Q: What surface does this minibinder cover on its target, a truncated Wolbachia reverse transcriptase?

Target: MEIAENKTKIVKFGKKEWYQAEREKRRTASFNFLGFTHYCGKSRNGKLMMKQKTSKISLARKIKEIKEWLKMVRSRICLKDWWQKLKAKLTGHYSYFGVSGNYRCLIQFYRPVTKLAFKWINRRSQKKSMDWEQFIHYLKVNPLPKPKVYVSLYTGALV

Starting binder: QDFAKELDRLISQFDKDNPEEGLEGKMIAHGRFMQENADEMSDEERDQLFDVFMEFYERLMELMNQ

Co-folded model of the target and the binder:
């Protein structure tokens, strides 16, 4: 099977090519589609199969979108409201990208996003509206959703 | 100039002085250090030390979920 990537490249893809590449000890092709990199991986039984991970471009774009959104809302709506919207954005990200085998990319989204949010709340301690003890307490009682895989091997994501 | 070293020493001493204190106490001590030295730290230094704080936070959430 051959799949065009970025309209300028054709890549070989499928079991015949994958086993040929394995015998020849060469790397298999991958392609980006709908936010994922699709690549040849292995099942736990050693069979070659198509797997998905968040594409580098999509990961970077999604993090940038959160950063820009946070800059916009931090002066316009209260912390409680944008915190709840942030929880929803995180859950929606995991719902879309939370396919089997992609947990690492979910972590690579979660960590910088939560750091941005925590740093922004922490600025409130600089203005003495919340000291460090209150800041830590806020984080404890208002946890952000952690990465989880939603998509099973047989069906789509459950949200 | 070497805030990461000084903070590590302070947290180590905090552990010795407060063996019964949990991870939350270390996080508060960490935060006070960052606030007290904020004017002397570069943005990069502050960001690096904030990463250490994030690690303490993640450990705290793991313990609370057990």
């Amino acid at each position: 099977m051959e799949i065009a990537e970025n309209k300028t490249k054709i890549v070989k893809f499928g079991k015949k090519e994958w086993y040929q590449a394995e015998r020849e000890k060469r790397r298999t092709a991958s392609f980006n589609f709908l936010g994922f990199t699709h690549y040849c991986g292995k099942s736990r039984n050693g069979k070659l199969m198509m797997k998905q991970k968040t594409s580098k471009i999509s990961l970077a774009r999604k993090i940038k979108e959160i950063k820009e959104w946070l800059k916009m809302v931090r002066s316009r709506i209260c912390l409680k409201d944008w915190w709840q919207k942030l929880k929803a954005k995180l859950t929606g990200h995991y719902s879309y990208f939370g396919v089997s085998g992609n947990y690492r990319c979910l972590i690579q989204f979660y960590r910088p996003v939560t750091k941005l949010a925590f740093k922004w709340i922490n600025r409130r301690s600089q203005k003495k509206s919340m000291d460090w003890e209150q800041f830590i307490h806020y984080l404890k009682v208002n946890p952000l959703p952690k990465p989880k895989v939603y998509v099973s091997l047989y069906t789509g994501a459950l949200v | 100039q070497d805030f990461a070293k000084e903070l590590d020493r302070l947290i180590s001493q905090f552990d010795k002085d407060n063996p019964e204190e949990g991870l939350e106490g270390k996080m508060i001590a960490h935060g006070r250090f960052m606030q007290e030295n904020a004017d002397e730290m570069s943005d990069e230094e502050r960001d690096q030390l904030f990463d250490v704080f994030m690690e303490f936070y993640e450990r705290l959430m793991e313990l609370m979920n057990q």

A: A mostly helical patch, where the target's hydrophobic Phe118, Trp132 and Ile136 lie among Lys115, Lys119 and Lys140. The binder presents its second helix, including positions 24–39, and its third, including 46–64. All structures and outcomes here are computed, not measured. Substituted residues are always the binder's, and their partners the target's.

Q: What about isoleucine 28 to leucine, phenylalanines 50 and 53 to tyrosine, and glutamate 58 to leucine?

A: Ile28 touches Ile136, both phenylalanines meet Trp132, and Glu58 pairs with Lys146. The variant ranks far worse than its parent, the best design so far, and has no reliable placement. Burying hydroxyls may be costly.

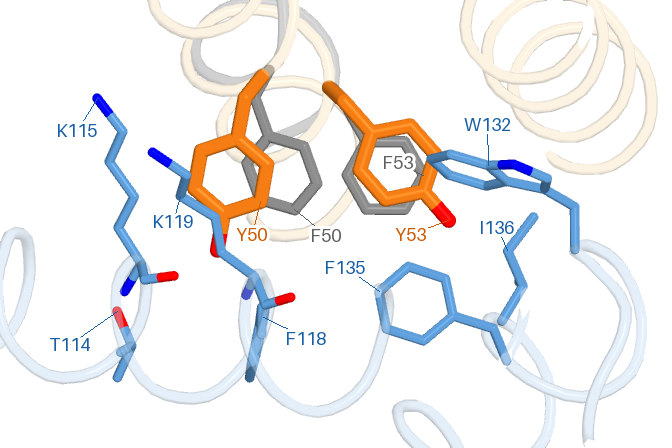
Phenylalanines 50 and 53 to tyrosine, overlaid near Phe118 and Trp132, with old side chains gray, new orange and target residues blue. These views use one predicted model apiece and draw its polar contacts as dashes; the text follows the consensus of the predictions, so the two can differ.

Q: Phenylalanine 50 to tyrosine with phenylalanine 53 to leucine?

A: Besides Trp132, Phe50 contacts Phe118, and Phe53 contacts Ile136. Predicted binding is far weaker, with no dependable pose. Tyr50 recurs, but is never isolated.

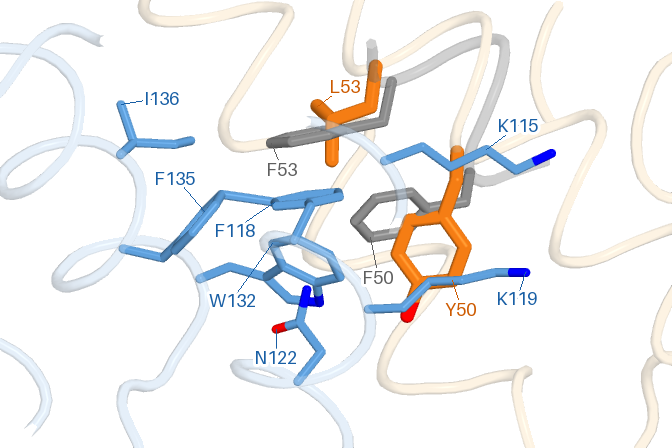
Phenylalanines 50 to tyrosine and 53 to leucine, beside Phe118 and Trp132.

Q: Arginine 32 to asparagine and phenylalanine 50 to leucine?

A: Arg32 grazes Trp132; Phe50 reaches Lys115, Phe118, Lys119, Asn122 and Trp132. The modelled interface improves, making this the parent. Asn32 rests against Trp132, Leu50 keeps Phe118 and both lysines, and the second helix gains backbone hydrogen bonds to Asn122, though binder Phe53 loses some packing. Smaller side chains may let that helix settle.

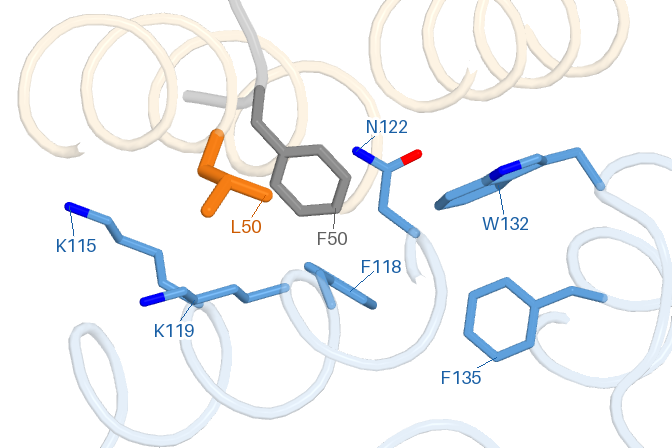
Phenylalanine 50 to leucine, beside Lys115, Phe118 and Lys119.

Q: Isoleucine 11 to valine, glutamate 21 to lysine, glycine 31 to methionine and methionine 64 to leucine?

A: First-helix Ile11 and loop residue Glu21 lack steady partners, Gly31's backbone hydrogen-bonds to Trp132, and Met64 touches Lys140. This is a far poorer predicted binder. It relocates, with Met31 against Phe36, His38 and Gln52, perhaps because methionine cannot fit beside Trp132.

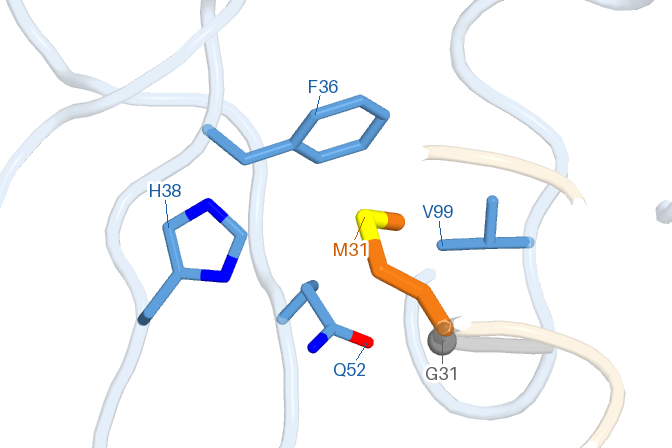
Glycine 31 to methionine, overlaid near Phe36, His38 and Gln52.

Q: Arginine 46 to histidine, aspartate 51 and methionine 54 to tyrosine, and tyrosine 57 to asparagine?

A: Arg46 touches Lys119, Asp51 pairs with Lys115, and Met54 and Tyr57 cover Phe118. The modelled interface deteriorates sharply, leaving placement uncertain. Losing a salt bridge and aromatic packing could explain it.

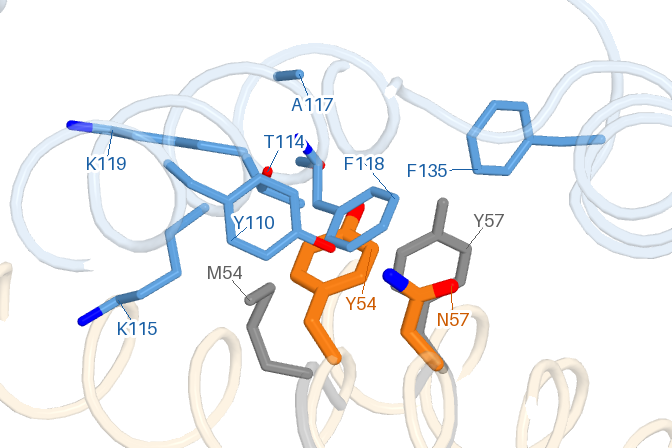
Methionine 54 to tyrosine and tyrosine 57 to asparagine, overlaid near Thr114 and Phe118.

Q: Methionine 27 to glutamine, methionine 54 to phenylalanine, tyrosine 57 to glutamate and glutamate 58 to methionine?

A: Met27 contacts Ile136, Met54 and Tyr57 share Phe118, and Glu58 now pairs with Arg111. The variant ranks far worse, without a convincing pose. Polar replacements at 27 and 57 probably suit their hydrophobic partners poorly.

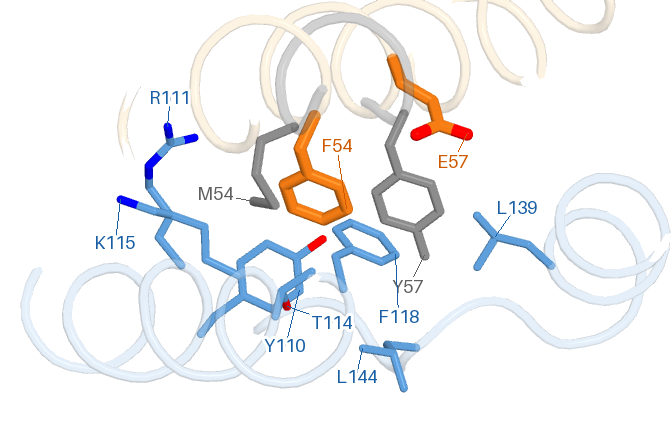
Methionine 54 to phenylalanine and tyrosine 57 to glutamate, overlaid near Phe118 and Leu139.

Q: Glycine 31 to methionine with methionine 61 to glutamine?

A: Gly31 bonds to Trp132; Met61 leans on Pro143. The variant is predicted to bind more weakly. It shifts, Met31 meeting Phe36, Gln52 and Val99 while Gln61 brushes Phe33, again suggesting crowding at the original site.

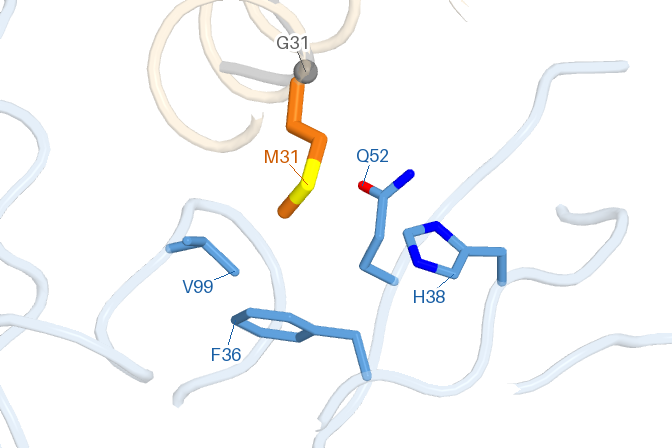
Glycine 31 to methionine, overlaid near Phe36, Gln52 and Val99.

Q: Glutamate 24 to asparagine and aspartate 51 to phenylalanine?

A: These acids pair with Lys140 and Lys115, respectively. Predicted binding weakens greatly, and no clear pose emerges, plausibly because neither replacement complements lysine's charge.

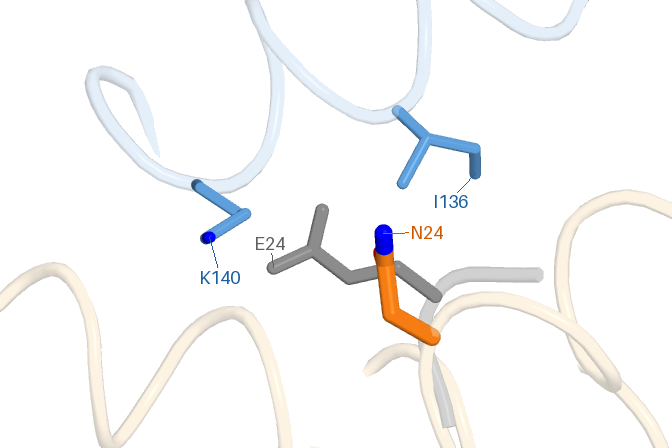
Glutamate 24 to asparagine, overlaid near Ile136 and Lys140.

Q: Glutamate 24 to serine, asparagine 32 to valine, aspartate 39 to asparagine and aspartate 51 to methionine?

A: Asn32 touches Trp132; the acids pair with Lys140, Arg124 and Lys115. The result is a much poorer predicted binder, uncertainly placed. Removing negative charge opposite this basic surface is a likely cause.

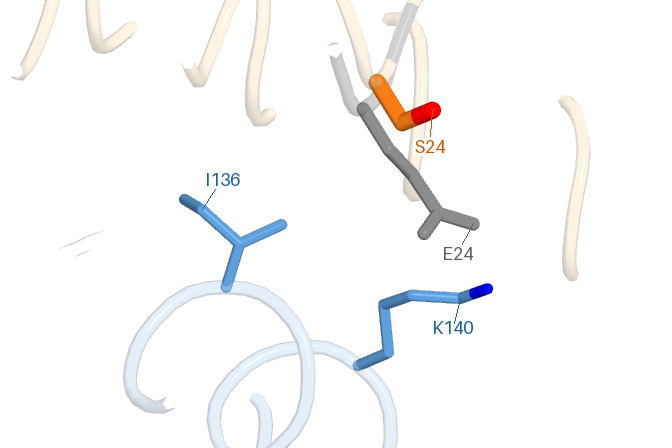
Glutamate 24 to serine, overlaid near Ile136 and Lys140.

Q: Leucine 60 to phenylalanine and methionine 64 to leucine?

A: Both lie against Lys140. The ranking is essentially unchanged, so the parent stays. Both replacements keep that contact, suggesting this edge accepts different hydrophobic shapes.

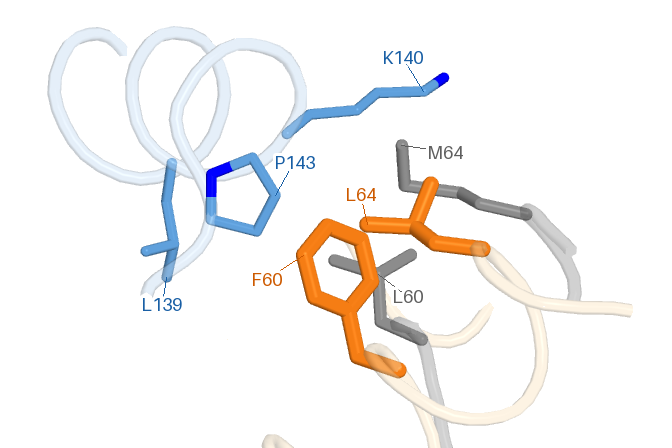
Leucine 60 to phenylalanine and methionine 64 to leucine, beside Lys140.

Q: Glutamate 21 and glycine 31 to methionine, asparagine 32 to arginine, and glutamate 58 to aspartate?

A: Glu21 has no steady partner, Gly31 and Asn32 meet Trp132, and Glu58 pairs with Arg111. This ranks far worse. The binder moves, putting Met31 on Phe36 and Arg32 on Val99, with Asp58 unpartnered. Bulk at 31 remains the suspect.

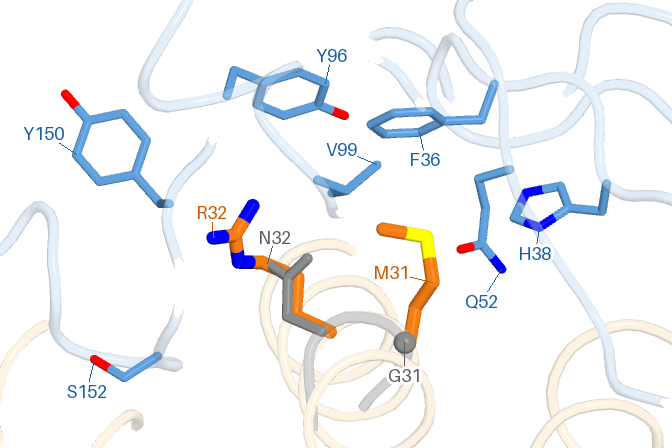
Glycine 31 to methionine and asparagine 32 to arginine, overlaid near Phe36 and Val99.

Q: Aspartate 39 to glycine, arginine 46 to lysine, phenylalanine 53 to asparagine and methionine 61 to glutamate?

A: Asp39 meets Arg124, Arg46 meets Lys119, and Met61 meets Pro143, while Phe53 bridges Phe118, Trp132 and Ile136. The modelled interface deteriorates severely, with no trustworthy pose, possibly because its hydrophobic center loses a ring.

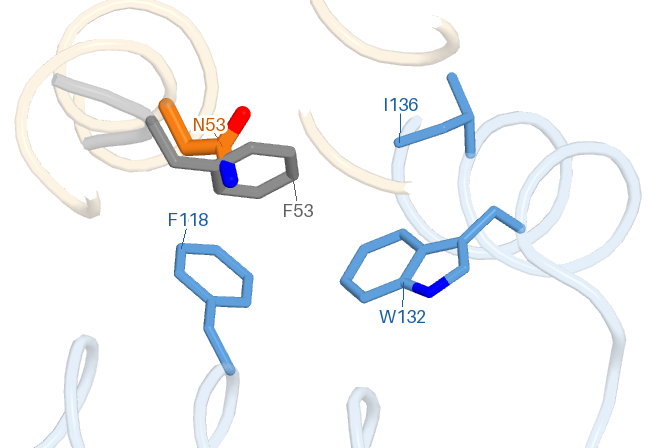
Phenylalanine 53 to asparagine, overlaid near Phe118, Trp132 and Ile136.

Q: Aspartate 39 to proline with phenylalanine 53 to alanine?

A: Asp39 pairs with Arg124, and Phe53 fills that same center. Binding is predicted to be far weaker, with placement unresolved. Alanine may leave a cavity, and proline may strain the helix.

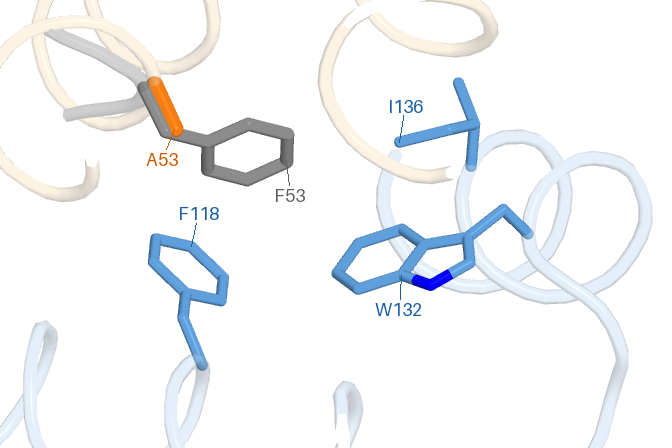
Phenylalanine 53 to alanine, overlaid near Phe118, Trp132 and Ile136.

Q: Glycine 31 to valine and leucine 50 to glycine?

A: Gly31 adjoins Trp132; Leu50 covers Lys115, Phe118 and Lys119. The variant ranks far worse and cannot be placed reliably. Valine probably crowds Trp132, while glycine sacrifices packing and helix stability.

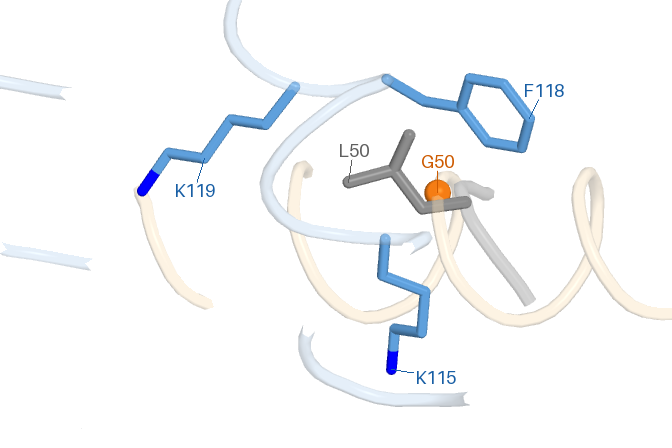
Leucine 50 to glycine, overlaid near Lys115, Phe118 and Lys119.

Q: Glutamate 24 to lysine and glutamate 58 to arginine?

A: They form salt bridges with Lys140 and Arg111. This is a far poorer predicted binder, lacking a settled pose. Reversing both charges presumably turns attraction into repulsion.

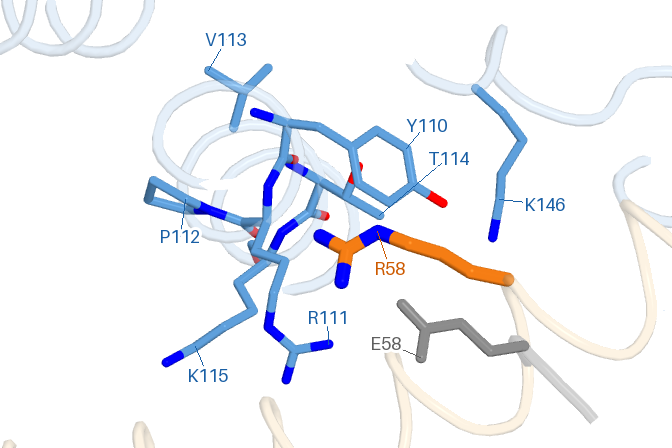
Glutamate 58 to arginine, overlaid near Tyr110, Arg111 and Lys146.

Q: Glutamate 21 to lysine, alanine 38 to arginine, arginine 46 to glutamate and glutamate 55 to aspartate?

A: Neither glutamate has a steady partner, Ala38 skims Asn122, and Arg46 touches Lys119. The variant is predicted to bind more tightly and becomes the parent. Arg38 hydrogen-bonds to Asn122's backbone, Glu46 pairs with Arg123, and Asp55 with Arg111; Lys21 stays free. Better charge matching may contribute, although binder Asp39 loses its salt bridge and Met34 its hydrogen bond.

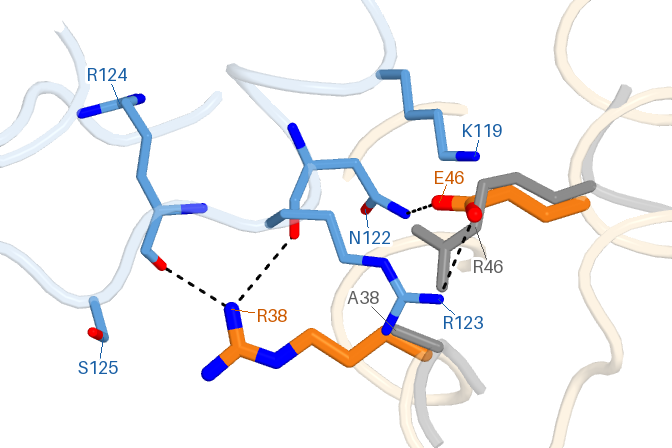
Alanine 38 to arginine and arginine 46 to glutamate, beside Asn122 and Arg123.

Q: Which design is best overall?

A: That one, carrying Lys21, Asn32, Arg38, Glu46, Leu50 and Asp55. It ranks far better than the start, with a confidently predicted interface.

Final binder: QDFAKELDRLISQFDKDNPEKGLEGKMIAHGNFMQENRDEMSDEEEDQLLDVFMDFYERLMELMNQ

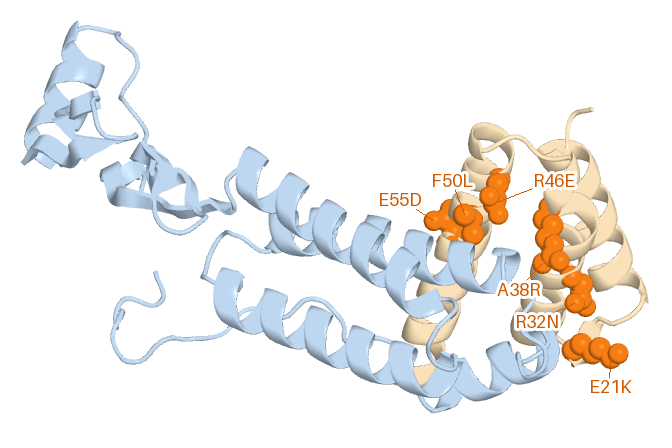
The final complex, target pale blue and binder pale orange, with substituted side chains as orange spheres.

Q: What does this target want from a binder?

A: The predictions favor a hydrophobic center, with binder Met27, Leu50, Phe53, Met54 and Tyr57 covering the region around target Phe118, Trp132 and Ile136, and glycine at 31 against Trp132. Around it, they favor acids at binder positions 24, 46, 47, 51, 55 and 58, facing the target's lysines and arginines. Positions 60 and 64 appear tolerant of hydrophobic swaps. Because substitutions come in groups, individual roles remain inferences, but the predictions argue against bulk at 31, small or polar replacements in the center, and neutralizing or reversing the acidic rim.